# Designing a nanobody against a Streptomyces activator domain, candidate by candidate

The target is a bacterial transcriptional activator domain-containing protein from Streptomyces, and the stretch used here may be just one domain of it.

Target sequence: MRGRPFSGADLTWAAARIQEMLVRITDVAHTLATWHRTAPRPDLTAARRVVTRGLDIDDSAEILYQDWMLIENQAGNRAGVSAAYETLRTVNQRLEIGMEGETEKVFDTIMSRTAS

The site is mostly helical. Target residues T34, R37 and T38 lie on one helix, followed by a short loop with A39, P40 and P42. Around them sit target residues Q66, D67, L70, N73 and Q74, and a further patch made of K105, V106, T109, I110 and R113. It is a mixed surface: greasy in places, polar in others, with charges of both signs.

The binder is a nanobody, numbered sequentially along its chain.

Starting binder sequence: QVQLQESGGGLVQAGGSLRLSCAASGRTNSIFAMGWFRQAPGKEREFVATVEFIPDPTVYADFVKGRFTLSRDNAKNMVYLQMNSLKPEDTAVYYCGADLQDYNLWNEEYYDYWGQGTQVTVSS

Folding the sequences together gives this model.
């Protein structure tokens, strides 16, 4: 006697729930990282940790790479800015998706300045 | 270079409202954040509110939370400070600043360009 197979509706519901969870996790990570780096006394170590943990869960969350670049810029770490950008570019290439315009704008604005 | 022009200051009764505007012109593509500081006679310039342009979080000093709202018009490189429930303690010259470095939004030392200031006077 065959058990009941998973239906397309069951798989669709599961995928939608997983996606909703990833969005909420990303929103929390982005909010916390922003809070840490924009505080009167920025805590860039905490901000970086939050971004890293968010990316461990969803390494395609492009907003967290924007946060990462901003954090590394605030730390004076231009190599870290480039590393965050290149990491996202590699992820997007594997996923066959393009880079968002806002991400390019963040990167270009940071890198157009000369560190001194 | 960046030029900043404030407007909207004036005299208002306690409990009243004012809306300050700041227009940025020049090389505005380099701006990370624009915000407002204020300076009362005999006091140091103090942080009021700032918005980052990319991304767009807004931060407020605790003393103005809930009374002031900062907004921006991305297309026009404008920021607006809506000030409600004004108190005599809010009397100051309000300065618009542009931050091109994004190191610390609260610290005036990291703001690269400033407007001339606009006087806000709140009478009791």
């Amino acid at each position: 006697m065959r058990g009941r197979p998973f239906s397309g509706a069951d798989l669709t519901w599961a995928a939608a729930r997983i996606q909703e969870m990833l969005v909420r996790i990303t929103d929390v990570a982005h909010t916390l990282a922003t809070w840490h780096r924009t505080a009167p006394r920025p805590d860039l170590t905490a901000a970086r940790r939050v971004v890293t943990r968010g990316l461990d869960i969803d390494d395609s969350a492009e907003i967290l790479y924007q946060d990462w670049m901003l954090i590394e810029n605030q730390a004076g770490n231009r190599a870290g800015v480039s590393a965050a950008y290149e990491t996202l570019r590699t992820v997007n290439q594997r996923l066959e998706i393009g880079m968002e315009g806002e991400t390019e704008k963040v990167f270009d604005t940071i890198m157009s300045r000369t560190a001194s | 270079q960046v030029q900043l022009q404030e407007s909207g200051g004036g005299l208002v009764q306690a409990g009243g409202s004012l809306r300050l505007s700041c227009a940025a012109s020049g090389r505005t593509n380099s701006i990370f954040a624009m915000g407002w500081f204020r300076q009362a006679p005999g006091k140091e310039r103090e942080f009021v509110a700032t918005v980052e342009f990319i991304p767009d979080p807004t931060v407020y000093a605790d003393f103005v939370k809930g009374r002031f709202t900062l907004s921006r018009d991305n297309a026009k490189n404008m920021v607006y400070l809506q000030m409600n429930s004004l108190k005599p303690e809010d009397t100051a010259v309000y300065y618009c600043g542009a931050d091109l470095q994004d190191y610390n939004l609260w610290n005036e030392e990291y703001y690269d360009y400033w407007g001339q200031g606009t006087q806000v006077t709140v009478s009791s």

In the starting model, F32 in the binder's CDR1 covers target T109, I110 and R113. In CDR2, E52 forms a salt bridge with target R37, while I54, P55 and P57 lie against the helices. CDR3 supplies D102, which also pairs with R37, and W106, which sits over A39 and P40.

Structures and outcomes alike are computed, not measured: a prediction model's view of the interface, rather than an assay, decides how each candidate fares. Each one is compared with the working design, the best so far.

## 1. Y103->G/W106->Y

It is through Y103->G/W106->Y, both in CDR3, that the binder is modified, and its predicted affinity for the target falls. The working design stays as it was. G103 keeps the backbone hydrogen bond to target Q74 that Y103 made. Y106 still covers A39 and P40, but the side-chain hydrogen bond W106 made to the backbone of T38 is gone, as is a backbone bond from binder Q101 to target N73. Fewer polar contacts may explain the drop, though the two replacements can't be separated.

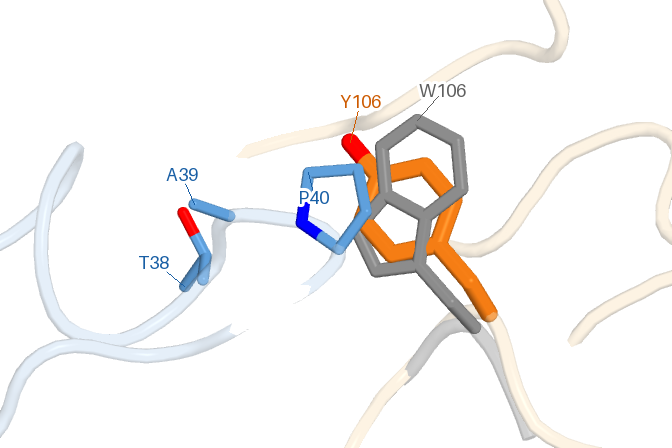
W106->Y beside target residues T38, A39 and P40, with the old side chain in gray, the new one in orange and the target in blue. In every panel, a dashed line is a polar contact in that particular model; the text counts only contacts that most of the models share.

## 2. I54->L/P55->D/Y103->I

Versus the working design, the I54->L/P55->D/Y103->I variant is probably the stronger binder, and all three replacements are carried forward. In CDR2, I54 lay on target K105 and V106; L54 reaches L70, E102 and V106. P55 gives up its packing on L70, and D55 hydrogen-bonds to H30 instead. In CDR3, I103 keeps the backbone bond to Q74 and adds side-chain packing on it. F32 loses its contact with R113. The extra hydrophobic contact may help, but no single replacement can claim the gain.

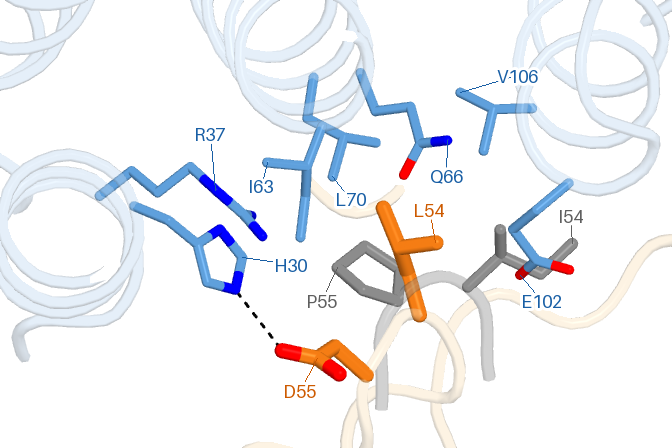
I54->L and P55->D near target residues H30, R37, I63, Q66, L70, E102 and V106.

## 3. S30->Y/F32->A

The S30->Y/F32->A change in CDR1 seems to hurt, and badly: predicted binding is far worse, so the working design is kept. Before the change, F32 packs on target T109 and I110, while S30 only grazes T109. Afterwards the model can't place the binder with confidence, so there are no new contacts to interpret. Alanine offers far less hydrophobic surface than phenylalanine, which may matter here, but Y30 could equally share the blame.

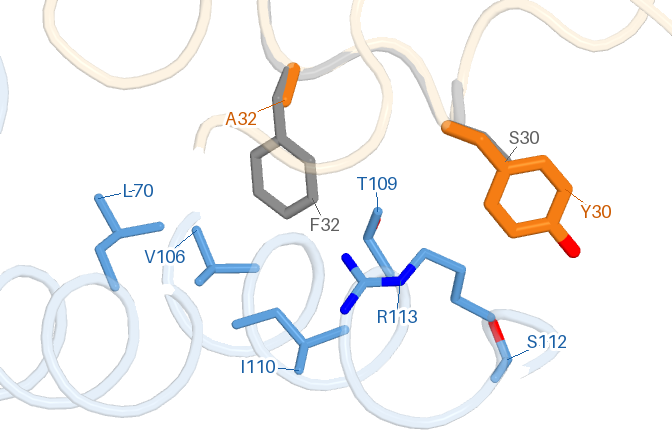
S30->Y and F32->A, laid onto the earlier pose, near target residues L70, V106, T109, I110, S112 and R113.

## 4. L54->R/L105->Y

Engineered into the working design, L54->R/L105->Y is predicted to loosen binding to the target by a wide margin, and neither replacement is kept. L54 in CDR2 had been lying on target L70, E102 and V106, and L105 in CDR3 on T38. The modelled placement of the variant is too uncertain to read. One plausible factor is that R54 puts a positive charge where a greasy side chain had met L70 and V106.

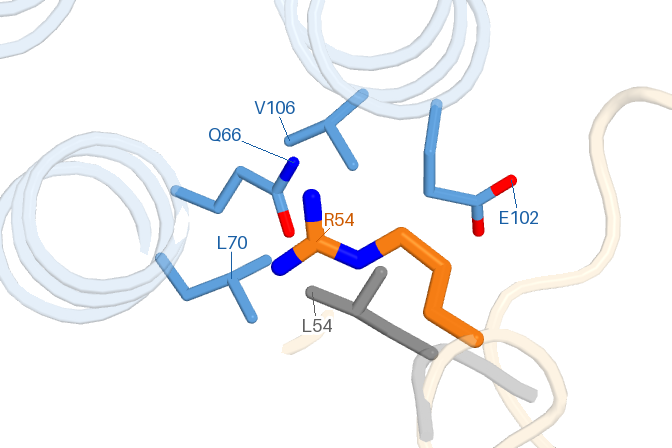
L54->R, laid onto the earlier pose, near target residues Q66, L70, E102 and V106.

## 5. D55->Q/P57->V

It is through D55->Q/P57->V, both in CDR2, that the binder is modified, and its predicted affinity for the target rises sharply. Both replacements join the working design. D55 had a hydrogen bond to target H30; Q55 bonds to R37 and D67 instead and packs on L70. P57 touched only T34, whereas V57 touches T34 and T38. Nearby, L54 shifts off L70 and E102 and onto K105 and T109, still holding V106, and N104 gains contact with P42. A neutral, polar glutamine may suit a spot that has both a positive and a negative neighbor.

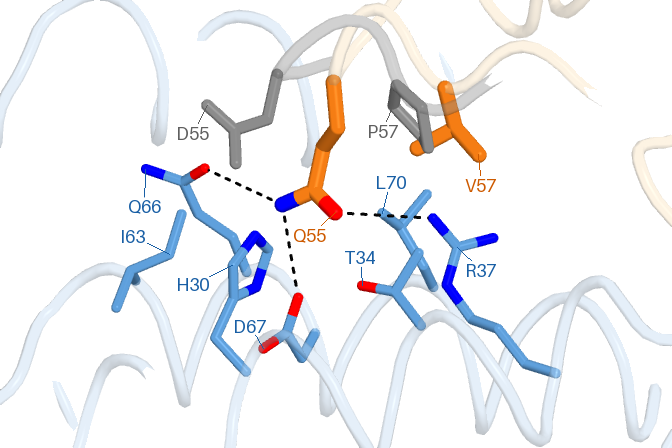
D55->Q and P57->V near target residues H30, T34, R37, I63, Q66, D67 and L70.

## 6. V57->F/L105->W

Versus the working design, the V57->F/L105->W variant is probably the weaker binder, so V57 and L105 remain. F57 still packs on target T38 but no longer on T34, while W105 holds T38 just as L105 did. Elsewhere, E52 loses its salt bridge with R37, and N104 loses P42. The larger side chains may push these neighbors out of place, though which one does so is unclear.

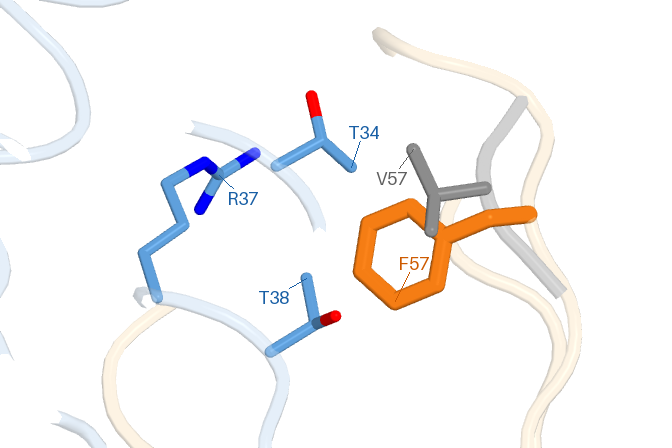
V57->F near target residues T34, R37 and T38.

## 7. F32->H/Q101->W/W106->Y

The F32->H/Q101->W/W106->Y change seems to hurt a great deal, and the working design stands. H32 makes only glancing contact with target N73, T109, I110 and R113, where F32 had packed firmly on T109 and I110. W101 keeps the backbone bond to N73, and adds another to R113 along with side-chain packing there. Y106 preserves all of W106's contacts this time, including the bond to the backbone of T38. Histidine's greater polarity may cost hydrophobic contact, but the trial can't isolate it.

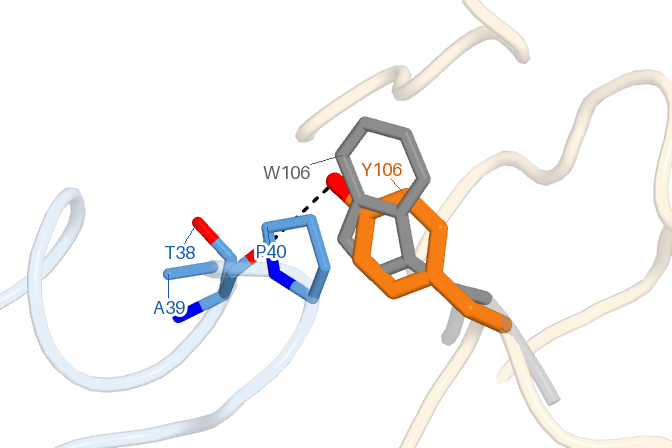
W106->Y near target residues T38, A39 and P40.

## 8. L54->F/D102->E

Engineered into the working design, L54->F/D102->E is predicted to loosen binding to the target, and it is set aside. The contacts don't say why. F54 touches the same target residues as L54, namely K105, V106 and T109. E102 keeps the salt bridge D102 made with R37 and even adds packing on Q74.

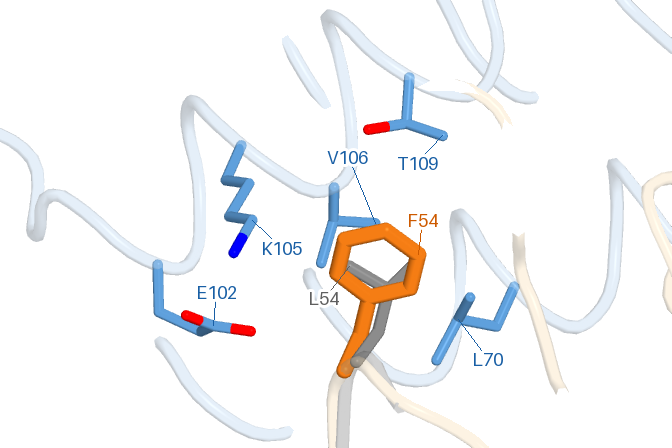
L54->F near target residues L70, E102, K105, V106 and T109.

## 9. N29->F/F32->M

It is through N29->F/F32->M, both in CDR1, that the binder is modified, and its predicted affinity for the target holds about steady. With no gain, the working design is unchanged. F29 brushes target T109 much as N29 did. M32 keeps its packing on T109 but gives up I110. Methionine is also hydrophobic, which may be why the swap is tolerated.

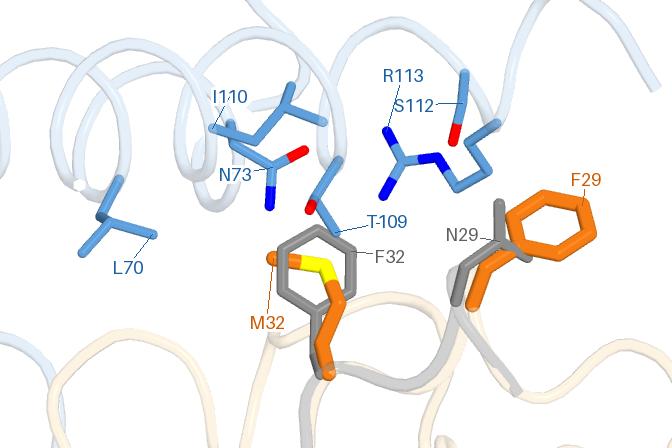
N29->F and F32->M near target residues L70, N73, T109, I110, S112 and R113.

## 10. L54->Q/D102->Y

Versus the working design, the L54->Q/D102->Y variant is probably a much weaker binder, and it is not adopted. Q54 stays on target V106 and picks up L70 but leaves K105 and T109. Y102 replaces a salt bridge to R37 with a hydrogen bond and packs on L70. E52 also loses its salt bridge with R37, and the binder's own R72 ends up near K105, positive beside positive. The poorer charge pairing probably contributes.

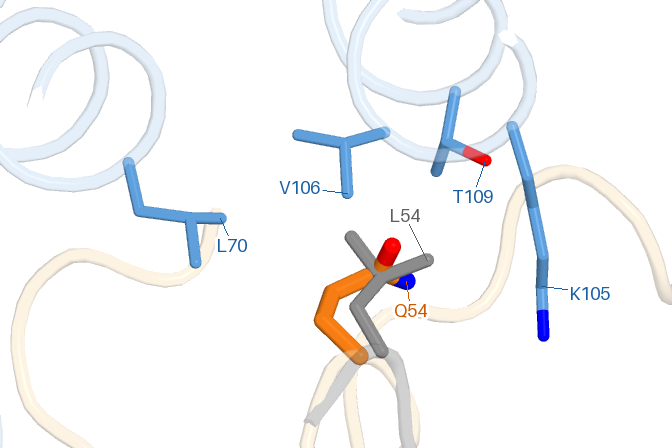
L54->Q near target residues L70, K105, V106 and T109.

## 11. M34->I/F53->L

The M34->I/F53->L change seems to help, and both replacements enter the working design. Neither position, M34 in CDR1 or F53 in CDR2, has steady contact with the target before or after. Among the neighbors, I103 packs on target Q74 and N104 lets go of P42, which looks like an even trade. The contacts leave this gain unexplained.

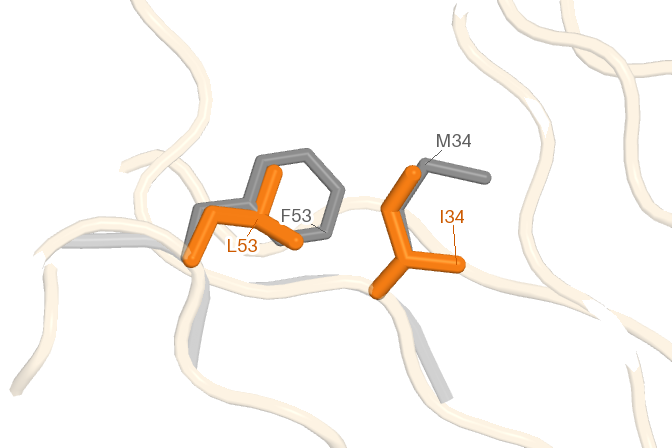
M34->I and F53->L, with no target residue close enough to be drawn.

## 12. D102->S/L105->V

Engineered into the working design, D102->S/L105->V is predicted to preserve binding to the target, more or less, so nothing is carried forward. S102 gives up the salt bridge with target R37 for slight contact with N73 and Q74, and V105 only skims T38. Contacts from V57 to T38, Q101 to N73 and I103 to Q74 disappear, while V59 reaches T38 and N104 regains P42. E52 still pairs with R37, which may soften the loss of D102's charge.

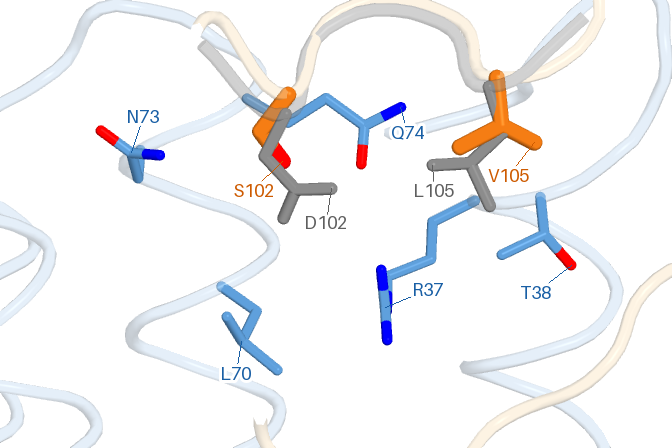
D102->S and L105->V near target residues R37, T38, L70, N73 and Q74.

## 13. F32->A/L100->A/D102->Y

It is through F32->A/L100->A/D102->Y that the binder is modified, and its predicted affinity for the target falls. The working design remains. A32 barely meets target R113, where F32 had covered T109, I110 and R113. A100 makes a backbone hydrogen bond to R113, and Y102 hydrogen-bonds to R37 while packing on L70 and Q74. L54 loses K105. The new CDR3 contacts apparently don't make up for the missing aromatic surface at position 32, though that is only an inference from a triple change.

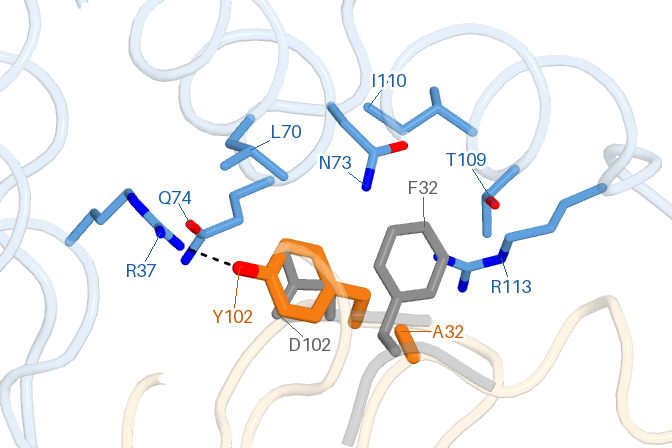
F32->A and D102->Y near target residues R37, L70, N73, Q74, T109, I110 and R113.

## 14. F32->W/D102->S

Versus the working design, the F32->W/D102->S variant is probably the weaker binder, and it goes no further. W32 packs on target L70 and I110 but abandons T109 and R113. S102 swaps the salt bridge with R37 for a hydrogen bond to N73. Three other contacts vanish: Q55 to D67, Q101 to N73 and I103 to Q74. Tryptophan's extra size may disturb the fit, but the loss of D102's charge is tangled up with it.

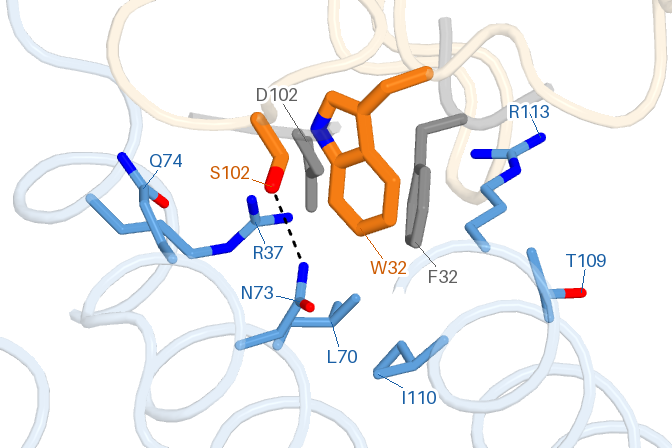
F32->W and D102->S near target residues R37, L70, N73, Q74, T109, I110 and R113.

## 15. V57->L/D102->M

The V57->L/D102->M change seems to hurt, leaving the working design in place. L57 keeps target T34 but loses T38. M102 packs on Q74 and, being uncharged, can't form a salt bridge with R37. E52 loses its own salt bridge there too, so R37 has neither acidic partner, a likely cost. Renewed contact between N104 and P42 doesn't offset it.

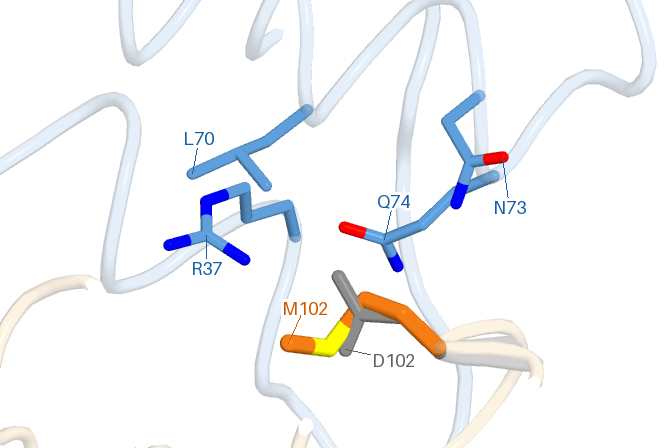
D102->M near target residues R37, L70, N73 and Q74.

## 16. S30->G/L54->S/I103->V

Engineered into the working design, S30->G/L54->S/I103->V is predicted to loosen binding to the target severely, and all three are dropped. L54 had packed on target K105, V106 and T109, I103 on Q74, and S30 had made slight contact with T109 and S112. The model no longer settles on a reliable placement, so the new contacts can't be judged. Serine is smaller and more polar than leucine, a plausible part of the problem.

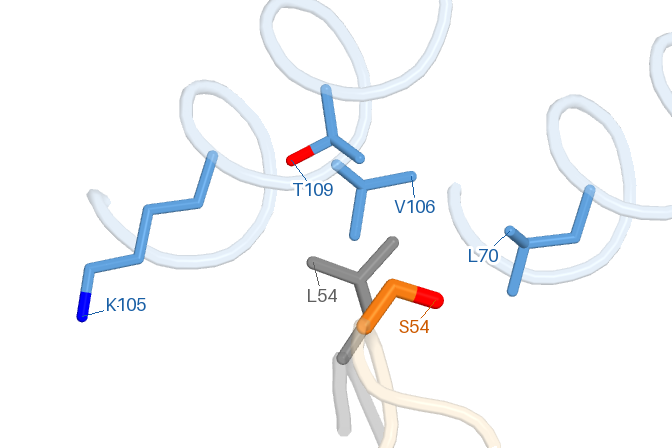
L54->S near target residues L70, K105, V106 and T109.

## 17. Q55->E/D102->L

It is through Q55->E/D102->L that the binder is modified, and its predicted affinity for the target falls, so the working design holds. Q55 had hydrogen bonds to target R37, Q66 and D67. E55 forms a salt bridge with R37 and still packs on L70, but its negative charge sits close to D67, which is also negative. L102 packs on Q74 and loses the salt bridge with R37. Repulsion at D67 may contribute, alongside the loss of D102.

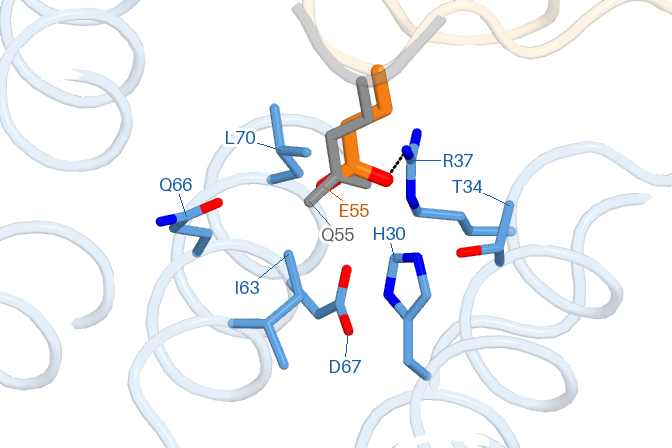
Q55->E near target residues H30, T34, R37, I63, Q66, D67 and L70.

## 18. Q55->L/D102->L

Versus the working design, the Q55->L/D102->L variant is probably the weaker binder, and neither replacement is kept. L55 retains the packing on target L70 but none of Q55's hydrogen bonds to R37, Q66 and D67, as a purely hydrophobic side chain must. L102 again trades the salt bridge with R37 for packing on Q74. I103 loses Q74, while N104 gains P42.

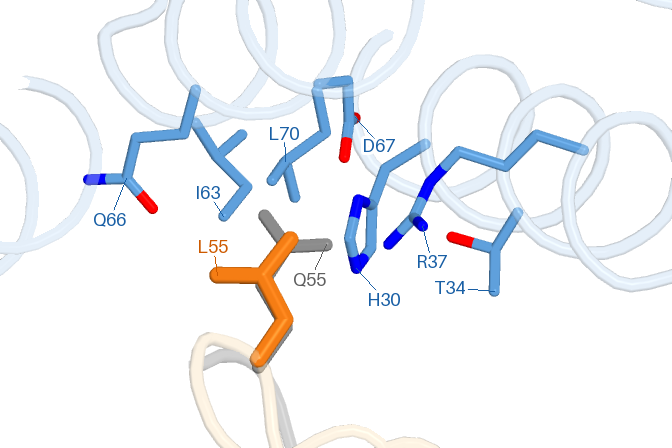
Q55->L near target residues H30, T34, R37, I63, Q66, D67 and L70.

## The overall best

The best design combines I54->L, P55->Q, P57->V and Y103->I with M34->I and F53->L. It is predicted to bind far better than the starting nanobody, and its modelled interface is confident.

Final binder sequence: QVQLQESGGGLVQAGGSLRLSCAASGRTNSIFAIGWFRQAPGKEREFVATVELLQDVTVYADFVKGRFTLSRDNAKNMVYLQMNSLKPEDTAVYYCGADLQDINLWNEEYYDYWGQGTQVTVSS

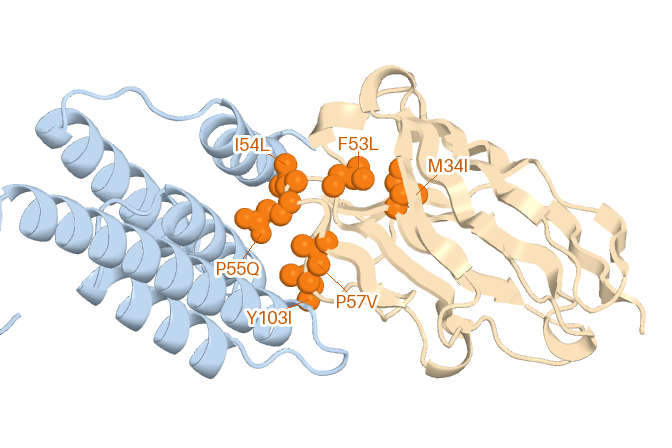
The whole final complex, with the target in pale blue, the binder in pale orange and the side chains that differ from the start as orange spheres.

## What this target wants from a binder

Every candidate changed at least two positions, so these lessons are what the predictions favor, not proof about single residues.

Target R37 appears to want negative charge. E52 and D102 both supply it, and candidates that lost E52's salt bridge all fared worse. D102 looks helpful rather than indispensable, since one serine variant held steady.

Position 55 favors a side chain that is polar but neutral. Glutamine can bond to R37, Q66 and D67 while resting on L70; glutamate brings an unwelcome charge near D67, and leucine gives up the hydrogen bonds.

Position 54 favors leucine against K105, V106 and T109. Arginine, glutamine, serine and even phenylalanine all appeared in weaker candidates. Position 57 favors compact valine, which touches both T34 and T38, where phenylalanine and leucine each kept only one.

Position 32 favors a hydrophobic side chain over T109 and I110. Phenylalanine serves well and methionine seems tolerable, while alanine, histidine and tryptophan all came with losses.

In CDR3, isoleucine at 103 adds packing on Q74 to a backbone bond that doesn't depend on the side chain. W106 is worth keeping over A39 and P40, though tyrosine can sometimes make the same contacts. At 105, leucine over T38 is a sound default, and valine may do.

The things to avoid are charge in the greasy patch around V106, extra bulk at position 57, and leaving R37 without an acidic partner. Residues that never touch the target deserve attention too: M34->I/F53->L improved the prediction for reasons the contacts don't reveal.